A proline near the C-terminus of the target, an RNA polymerase sigma-70 factor from Bacteroidota, marked the binding site, standing amid a helical stretch of leucines, isoleucines and phenylalanines. The binder was a helical minibinder of 93 residues. All structures and outcomes here were computed, and no affinity was measured.

Target sequence: MDLALAIKYGDEAAFEQVYQQFRRKGYYYFLRKTNSAEDAKDLLQTTFLRLWQYRHIINPDFSIDNQLFYIARTVLIDHIRKANRQEEISLTVHAGLQRKEEENFQAMEFDVRRRVEVILGTMPELRSKVFRLHKIEGYSYKEIAQLLEISEKSVDNHLSKALRKLREDLSLPLFLILLFFK

Starting binder: SYLEAFPLLLFQMPFMQEQVEKEKDPNSPQVLVFNMYQQFMQALQQGADEEELERIRDEAIKVVEENAPPSDKETLKEVAEELYQIFKEVANQ

That proline, target Pro173, lay against the binder's first helix. The second helix reached target Leu176, Leu179 and Phe180, and the fourth ran past target Leu163, Arg167 and Leu172. Each candidate carried one or two swaps in the running best, initially the starting binder, and swaps were kept only when the prediction improved.

## Candidate 1: Val79→Leu

Binder Val79, in the fourth helix, rested against target Leu172 and Phe175. With Val79→Leu, the binder was predicted to bind less readily. It could not be placed reliably on the target, perhaps because the longer leucine crowded a spot that fitted valine.

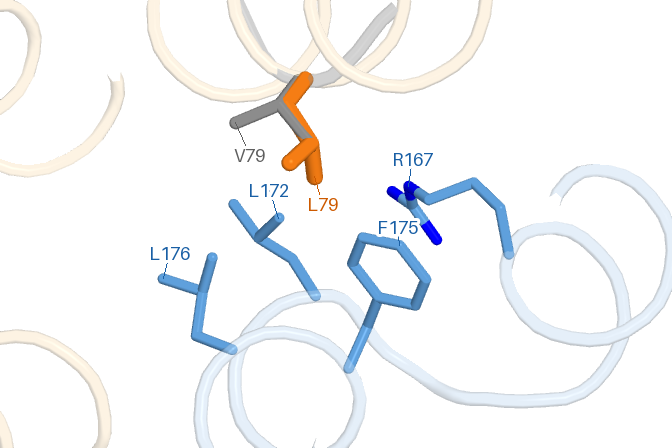
Val79→Leu on the earlier pose, with the old side chain gray, the new one orange, and target Arg167, Leu172, Phe175 and Leu176 blue. Here and below, any dashes link polar atoms that lie close in one sampled model; some don't hold up in repeat predictions, and the text doesn't count them.

## Candidate 2: Leu76→Val

Binder Leu76, a turn earlier, only grazed target Leu179. Against the running best, Leu76→Val was predicted to make a better binder, and it was kept.

Valine had no lasting contact, but the pose shifted: binder Phe11, Gln12 and Gln19 gained target Asn104, Phe105 and Phe181, respectively, while two fourth-helix contacts lapsed. The smaller side chain may have helped indirectly, by letting the first helix settle closer.

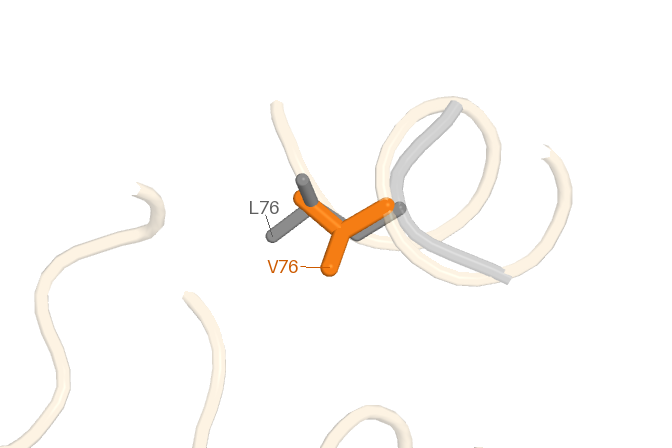
Leu76→Val, with the old binder laid onto the new pose and no target residue near enough to draw.

## Candidate 3: Glu82→Ile

Binder Glu82, in the fourth helix, formed a salt bridge with target Arg167 and leaned on Leu172. Predicted affinity with Glu82→Ile fell far below the running best. No dependable pose emerged. Isoleucine could suit a neighboring leucine but cannot pair with arginine, so the lost charge was the likely cause.

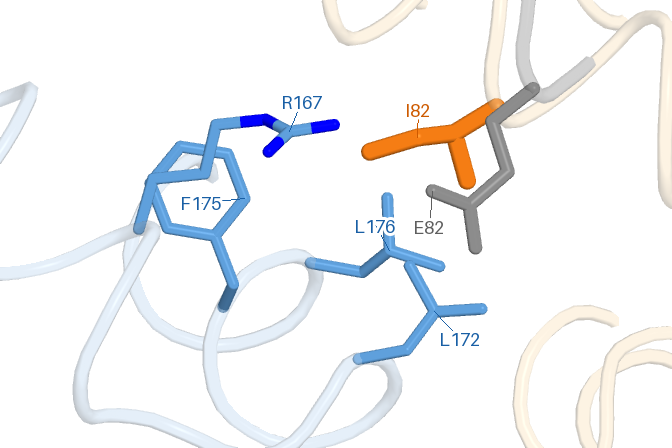
Glu82→Ile beside target Arg167, Leu172, Phe175 and Leu176.

## Candidate 4: Met16→Val and Leu44→Ile

Binder Met16, in the first helix, touched target Leu176 and Phe180, while Leu44, in the second, had no regular partner. With both swaps, the binder was expected to bind about as before, and neither was kept.

Val16 still met target Phe180, and Ile44 stayed free. The pose shifted and the first helix traded contacts around target Pro173, so gains may have offset losses.

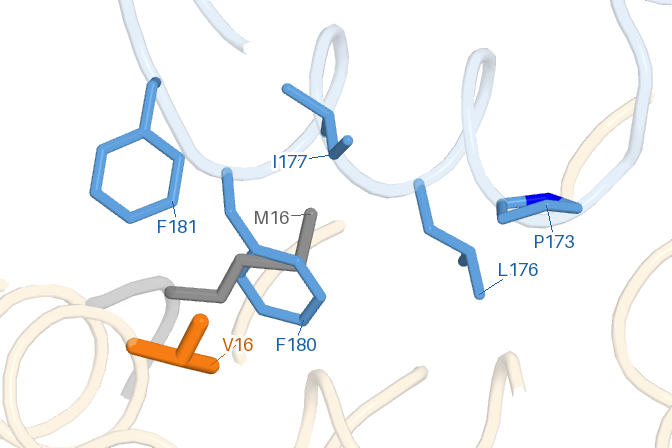
Met16→Val near target Leu176, Ile177 and Phe180.

## Candidate 5: Gln45→Glu

Binder Gln45, in the second helix, lay against target Phe62 and Tyr70 and hydrogen-bonded to the tyrosine. Against the running best, Gln45→Glu was predicted to leave a far poorer binder. Its placement became uncertain. Glutamate keeps glutamine's shape but adds a charge and loses the amide's hydrogen-bond donor, either of which could have mattered at this aromatic patch.

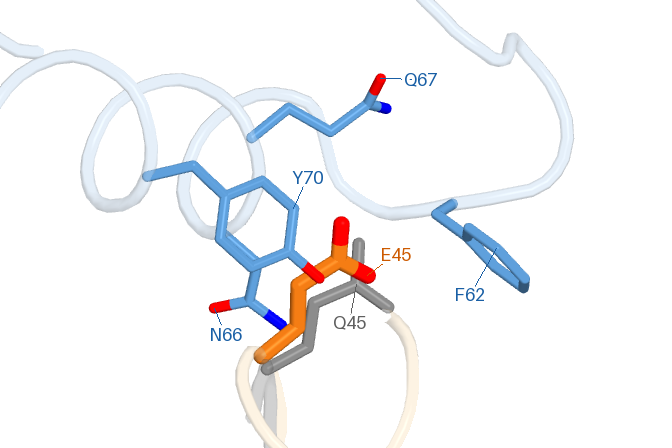
Gln45→Glu on the earlier pose, with target Phe62, Asn66, Gln67 and Tyr70.

## Candidate 6: Phe11→Leu and Leu44→Ile

Binder Phe11 nestled among target Glu101, Asn104, Phe105 and Met108, whereas binder Leu44 had no stable contact. Computed affinity for the pair of swaps declined from the running best.

Neither new residue held the target, and the shifted pose exchanged first-helix contacts for fourth-helix ones. Losing the broad aromatic ring was the plausible cost, although that swap was never tested alone.

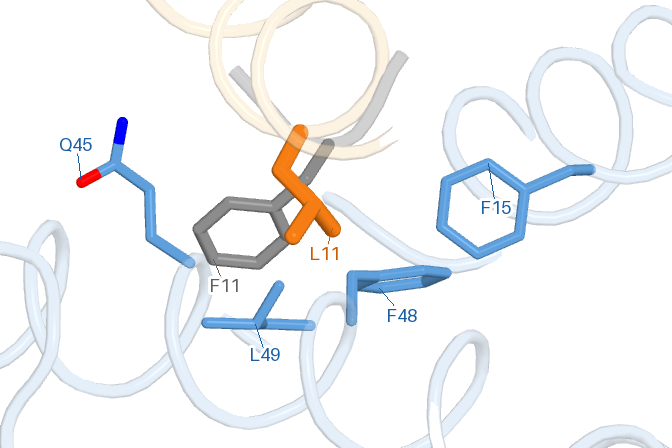
Phe11→Leu, with the old binder on the new pose and the target's own Phe15, Gln45, Phe48 and Leu49.

## Candidate 7: Glu82→Leu

This swap returned to binder Glu82, the partner of target Arg167 and Leu172. With Glu82→Leu, the binder was predicted to bind far less readily, and no trustworthy pose resulted. Two differently shaped hydrophobic residues had now fared alike, which pointed to a need for the salt bridge.

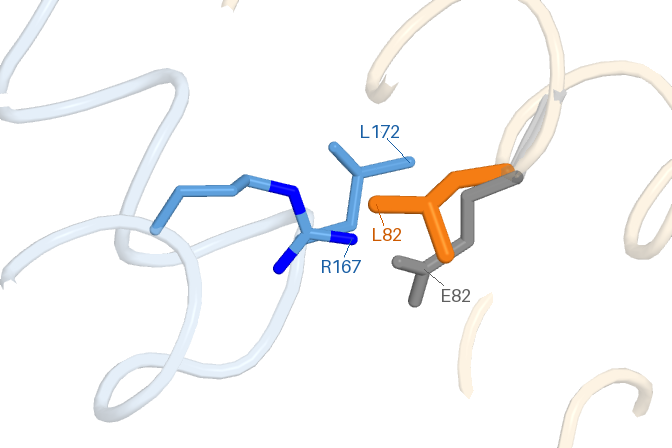
Glu82→Leu on the earlier pose, beside target Arg167 and Leu172.

## Candidate 8: Leu10→Tyr and Gln12→Tyr

Binder Leu10 brushed target Ile57 and Thr74. Binder Gln12 touched target Phe105 and Pro173 and hydrogen-bonded to the proline's backbone. Against the running best, the two tyrosines were expected to make a much poorer binder.

The complex had no well-defined arrangement. Two bulky rings may have overcrowded the first helix's face, but their effects could not be separated.

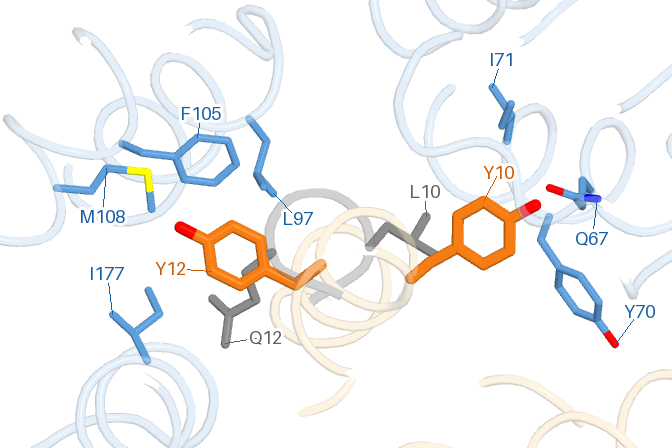
Leu10→Tyr and Gln12→Tyr, with target residues including Tyr70, Phe105, Met108 and Ile177.

## Candidate 9: Gln45→Leu

Binder Gln45 contacted target Phe62 and shared a hydrogen bond with Tyr70. Modelled affinity with Gln45→Leu dropped steeply from the running best, leaving no reliable pose. Since both a charged and a hydrophobic replacement fared badly, the neutral, polar amide seemed to be what suited this patch.

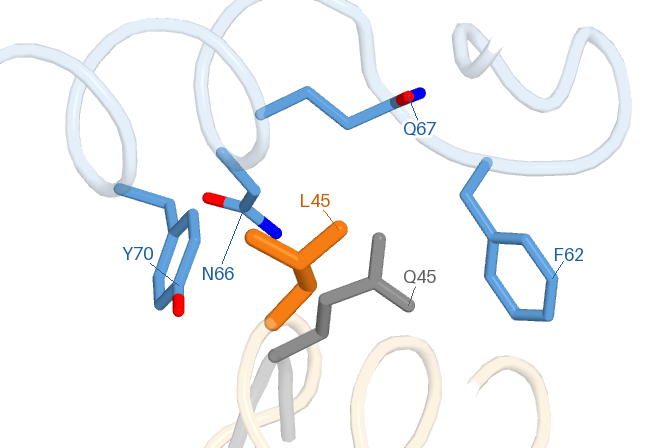
Gln45→Leu with target Phe62, Asn66, Gln67 and Tyr70.

## Candidate 10: Leu3→Asp and Pro29→Ala

Binder Leu3, early in the first helix, touched target Ile77, and binder Pro29, in the second, touched target Leu179. With both swapped, the binder was predicted to bind less readily.

Asp3 lay against target Arg81 instead, Ala29 hardly reached Leu179, and three other binder residues lost contacts. Thinner hydrophobic packing at either position could explain the decline.

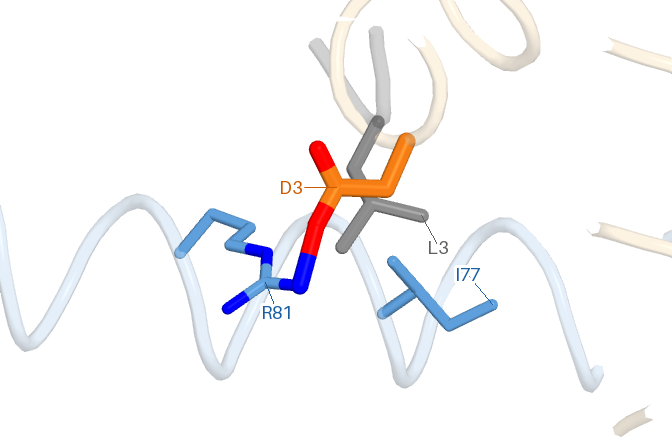
Leu3→Asp beside target Ile77 and Arg81.

## Candidate 11: Asp72→Glu

Binder Asp72, in the fourth helix, had lacked a steady partner since candidate 2. Against the running best, Asp72→Glu was predicted to leave a poorer binder.

Glu72 skimmed target Leu163, and the pose moved. Binder Phe11 traded target Glu101 and Phe105 for Tyr70, and binder Val20 left target Phe180. The added length apparently disturbed packing elsewhere.

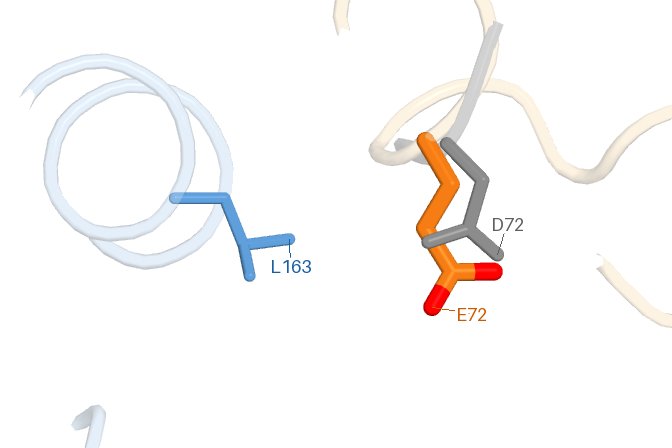
Asp72→Glu near target Leu163, with the old binder on the new pose.

## Candidate 12: Thr75→His

Binder Thr75, in the fourth helix, sat against target Phe175. Computed affinity with Thr75→His fell sharply from the running best. No convincing pose was found, and the imidazole ring was probably too large for the space.

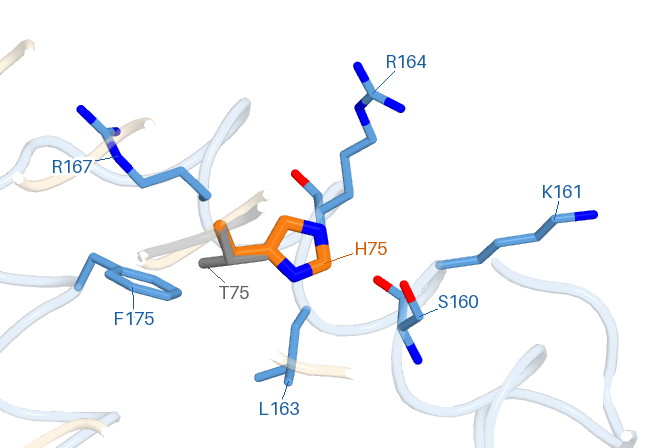
Thr75→His on the earlier pose, near target Leu163, Arg164, Arg167 and Phe175.

## Candidate 13: Glu78→Asp

Binder Glu78, in the fourth helix, formed a salt bridge with target Arg164. With Glu78→Asp, the binder was predicted to bind more readily, and it became the running best.

Asp78 only just reached target Arg167. In the shifted pose, however, binder Glu74 took over the bridge to Arg164, and binder Thr75 moved from target Phe175 to Leu163. The shorter acid may have seated the helix better while a neighbor preserved the charge pairing.

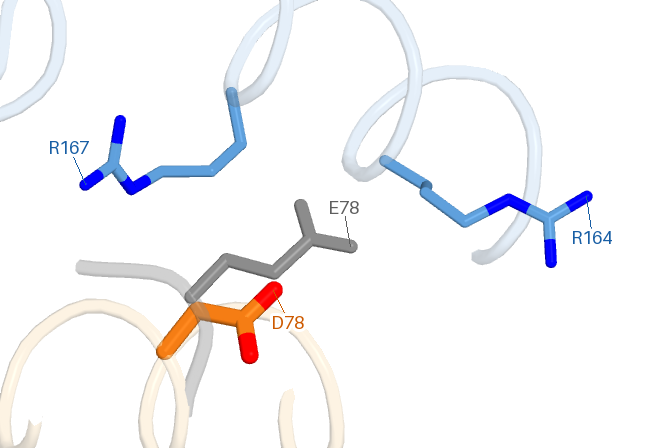
Glu78→Asp with target Arg164 and Arg167.

## Candidate 14: Leu44→Met and Thr75→Val

Binder Leu44 still had no lasting contact, while binder Thr75 now touched target Leu163, Arg164 and Arg167. Against the running best, the two swaps were predicted to give a better binder, and both were carried forward.

The pose shifted again. Met44 lay against target Tyr70 and hydrogen-bonded to it through its own backbone, and Val75 met target Leu163 and Phe175. Methionine offers flexible reach, and valine is a nonpolar match for threonine's size, so either or both could have helped.

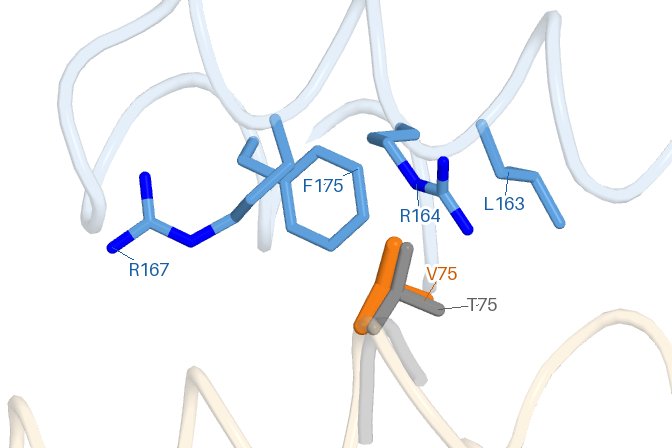
Thr75→Val among target Leu163, Arg164, Arg167 and Phe175.

## Candidate 15: Gln42→Ile and Asp78→Glu

Binder Gln42, in the second helix, lightly touched target Asn59 and Phe62, and binder Asp78 by now bridged to target Arg167. Predicted affinity with both swaps fell far below the running best.

Ile42 found no partner, Glu78 returned to target Arg164, and the first helix lost contacts. This fitted the earlier preference for the shorter acid, though the isoleucine may have shared the blame.

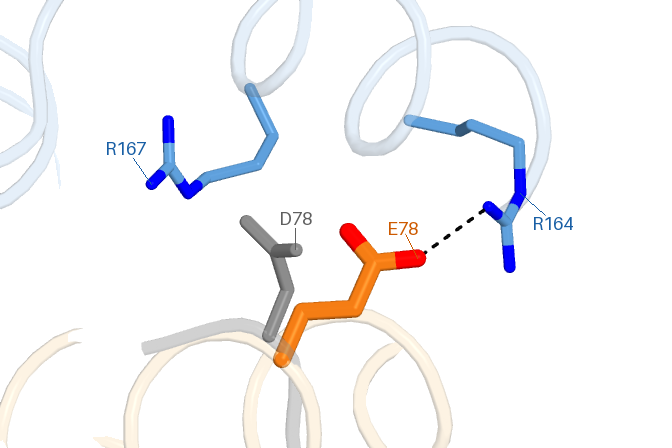
Asp78→Glu with target Arg164 and Arg167.

## Candidate 16: Gln12→Ile

Binder Gln12 touched target Phe105, Pro173 and Ile177, retaining its hydrogen bond to the proline's backbone. With Gln12→Ile, the binder was expected to bind much as before, so glutamine stayed.

Isoleucine kept the same neighbors without the hydrogen bond. That bond may have contributed little, or better hydrophobic packing may have made up for it.

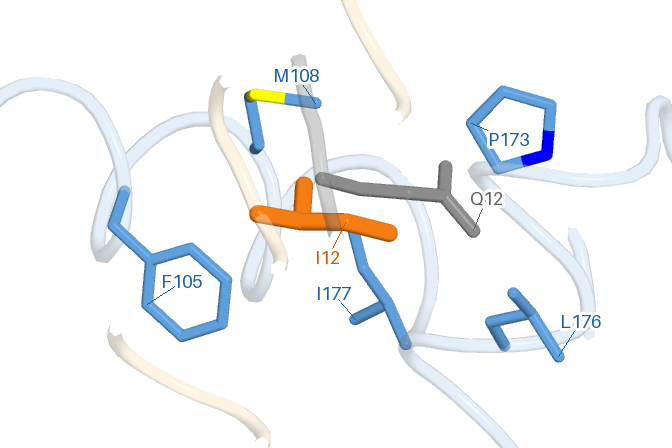
Gln12→Ile near target Phe105, Pro173 and Ile177.

## Candidate 17: Glu4→Phe and Phe15→Arg

In the binder's first helix, Glu4 touched target Arg81, and Phe15 lay among target Glu101, Glu102, Phe105 and Phe181. Against the running best, these swaps were predicted to leave a far poorer binder.

Phe4 met target Gln67. Arg15 kept target Phe105 and formed a salt bridge with Glu102, but lost Glu101 and Phe181, and nearby packing thinned. The new bridge apparently could not repay those losses, though neither swap was isolated.

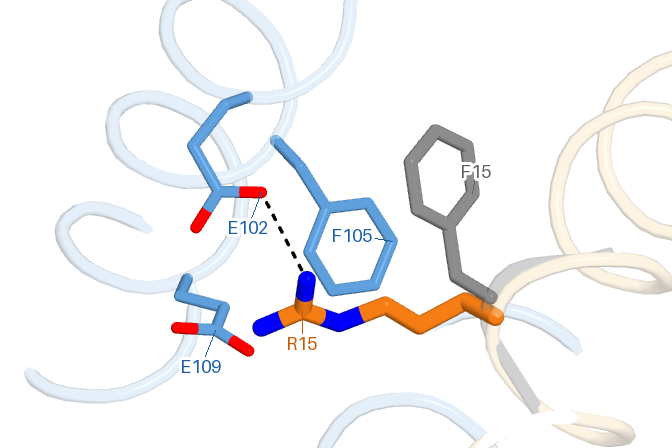
Phe15→Arg near target Glu102, Phe105 and Glu109, with the old binder on the new pose.

## Candidate 18: Leu10→Val and Gly47→Ala

Binder Leu10 now rested on target Tyr54, and binder Gly47, in a loop, grazed target Tyr70. Modelled affinity with both swaps stayed about level with the running best, and neither was kept.

Val10 met target Tyr70 and Thr74, while Ala47 had no steady contact. Extra first-helix packing may have balanced the loss of a salt bridge from binder Asp72 to target Lys135.

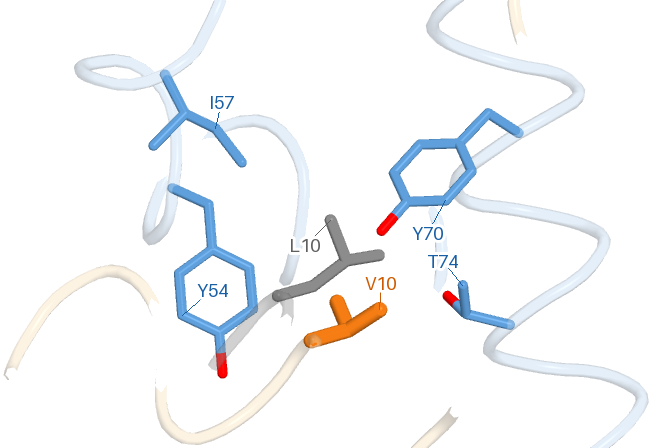
Leu10→Val with target Tyr54, Ile57, Tyr70 and Thr74.

## What the predictions favored

Candidate 14 was the overall best, carrying Leu76→Val, Glu78→Asp, Leu44→Met and Thr75→Val. It was predicted to bind far better than the start, with a confidently modelled interface.

Final binder: SYLEAFPLLLFQMPFMQEQVEKEKDPNSPQVLVFNMYQQFMQAMQQGADEEELERIRDEAIKVVEENAPPSDKEVVKDVAEELYQIFKEVANQ

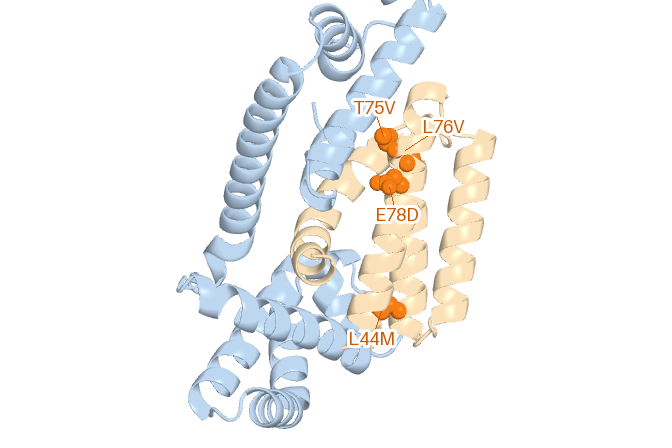
The final complex, with the target pale blue, the binder pale orange, and side chains that differ from the start as orange spheres.

On the binder's first helix, the predictions favored aromatic Phe11 and Phe15 against the surface around target Phe105, although that evidence came from paired swaps. Binder position 12 accepted glutamine or isoleucine against target Pro173. On the second helix, they favored neutral, polar Gln45, with Met44 alongside, facing target Gln67 and Tyr70.

On the fourth helix, the best design had compact valines at 75 and 79 against target Phe175 and the nearby leucines, another valine at 76, and Asp78 and Glu82 paired with target Arg167. The predictions argued against hydrophobic residues at binder position 82, glutamate or leucine at 45, paired tyrosines at 10 and 12, and added bulk or length at 72, 75, 78 and 79.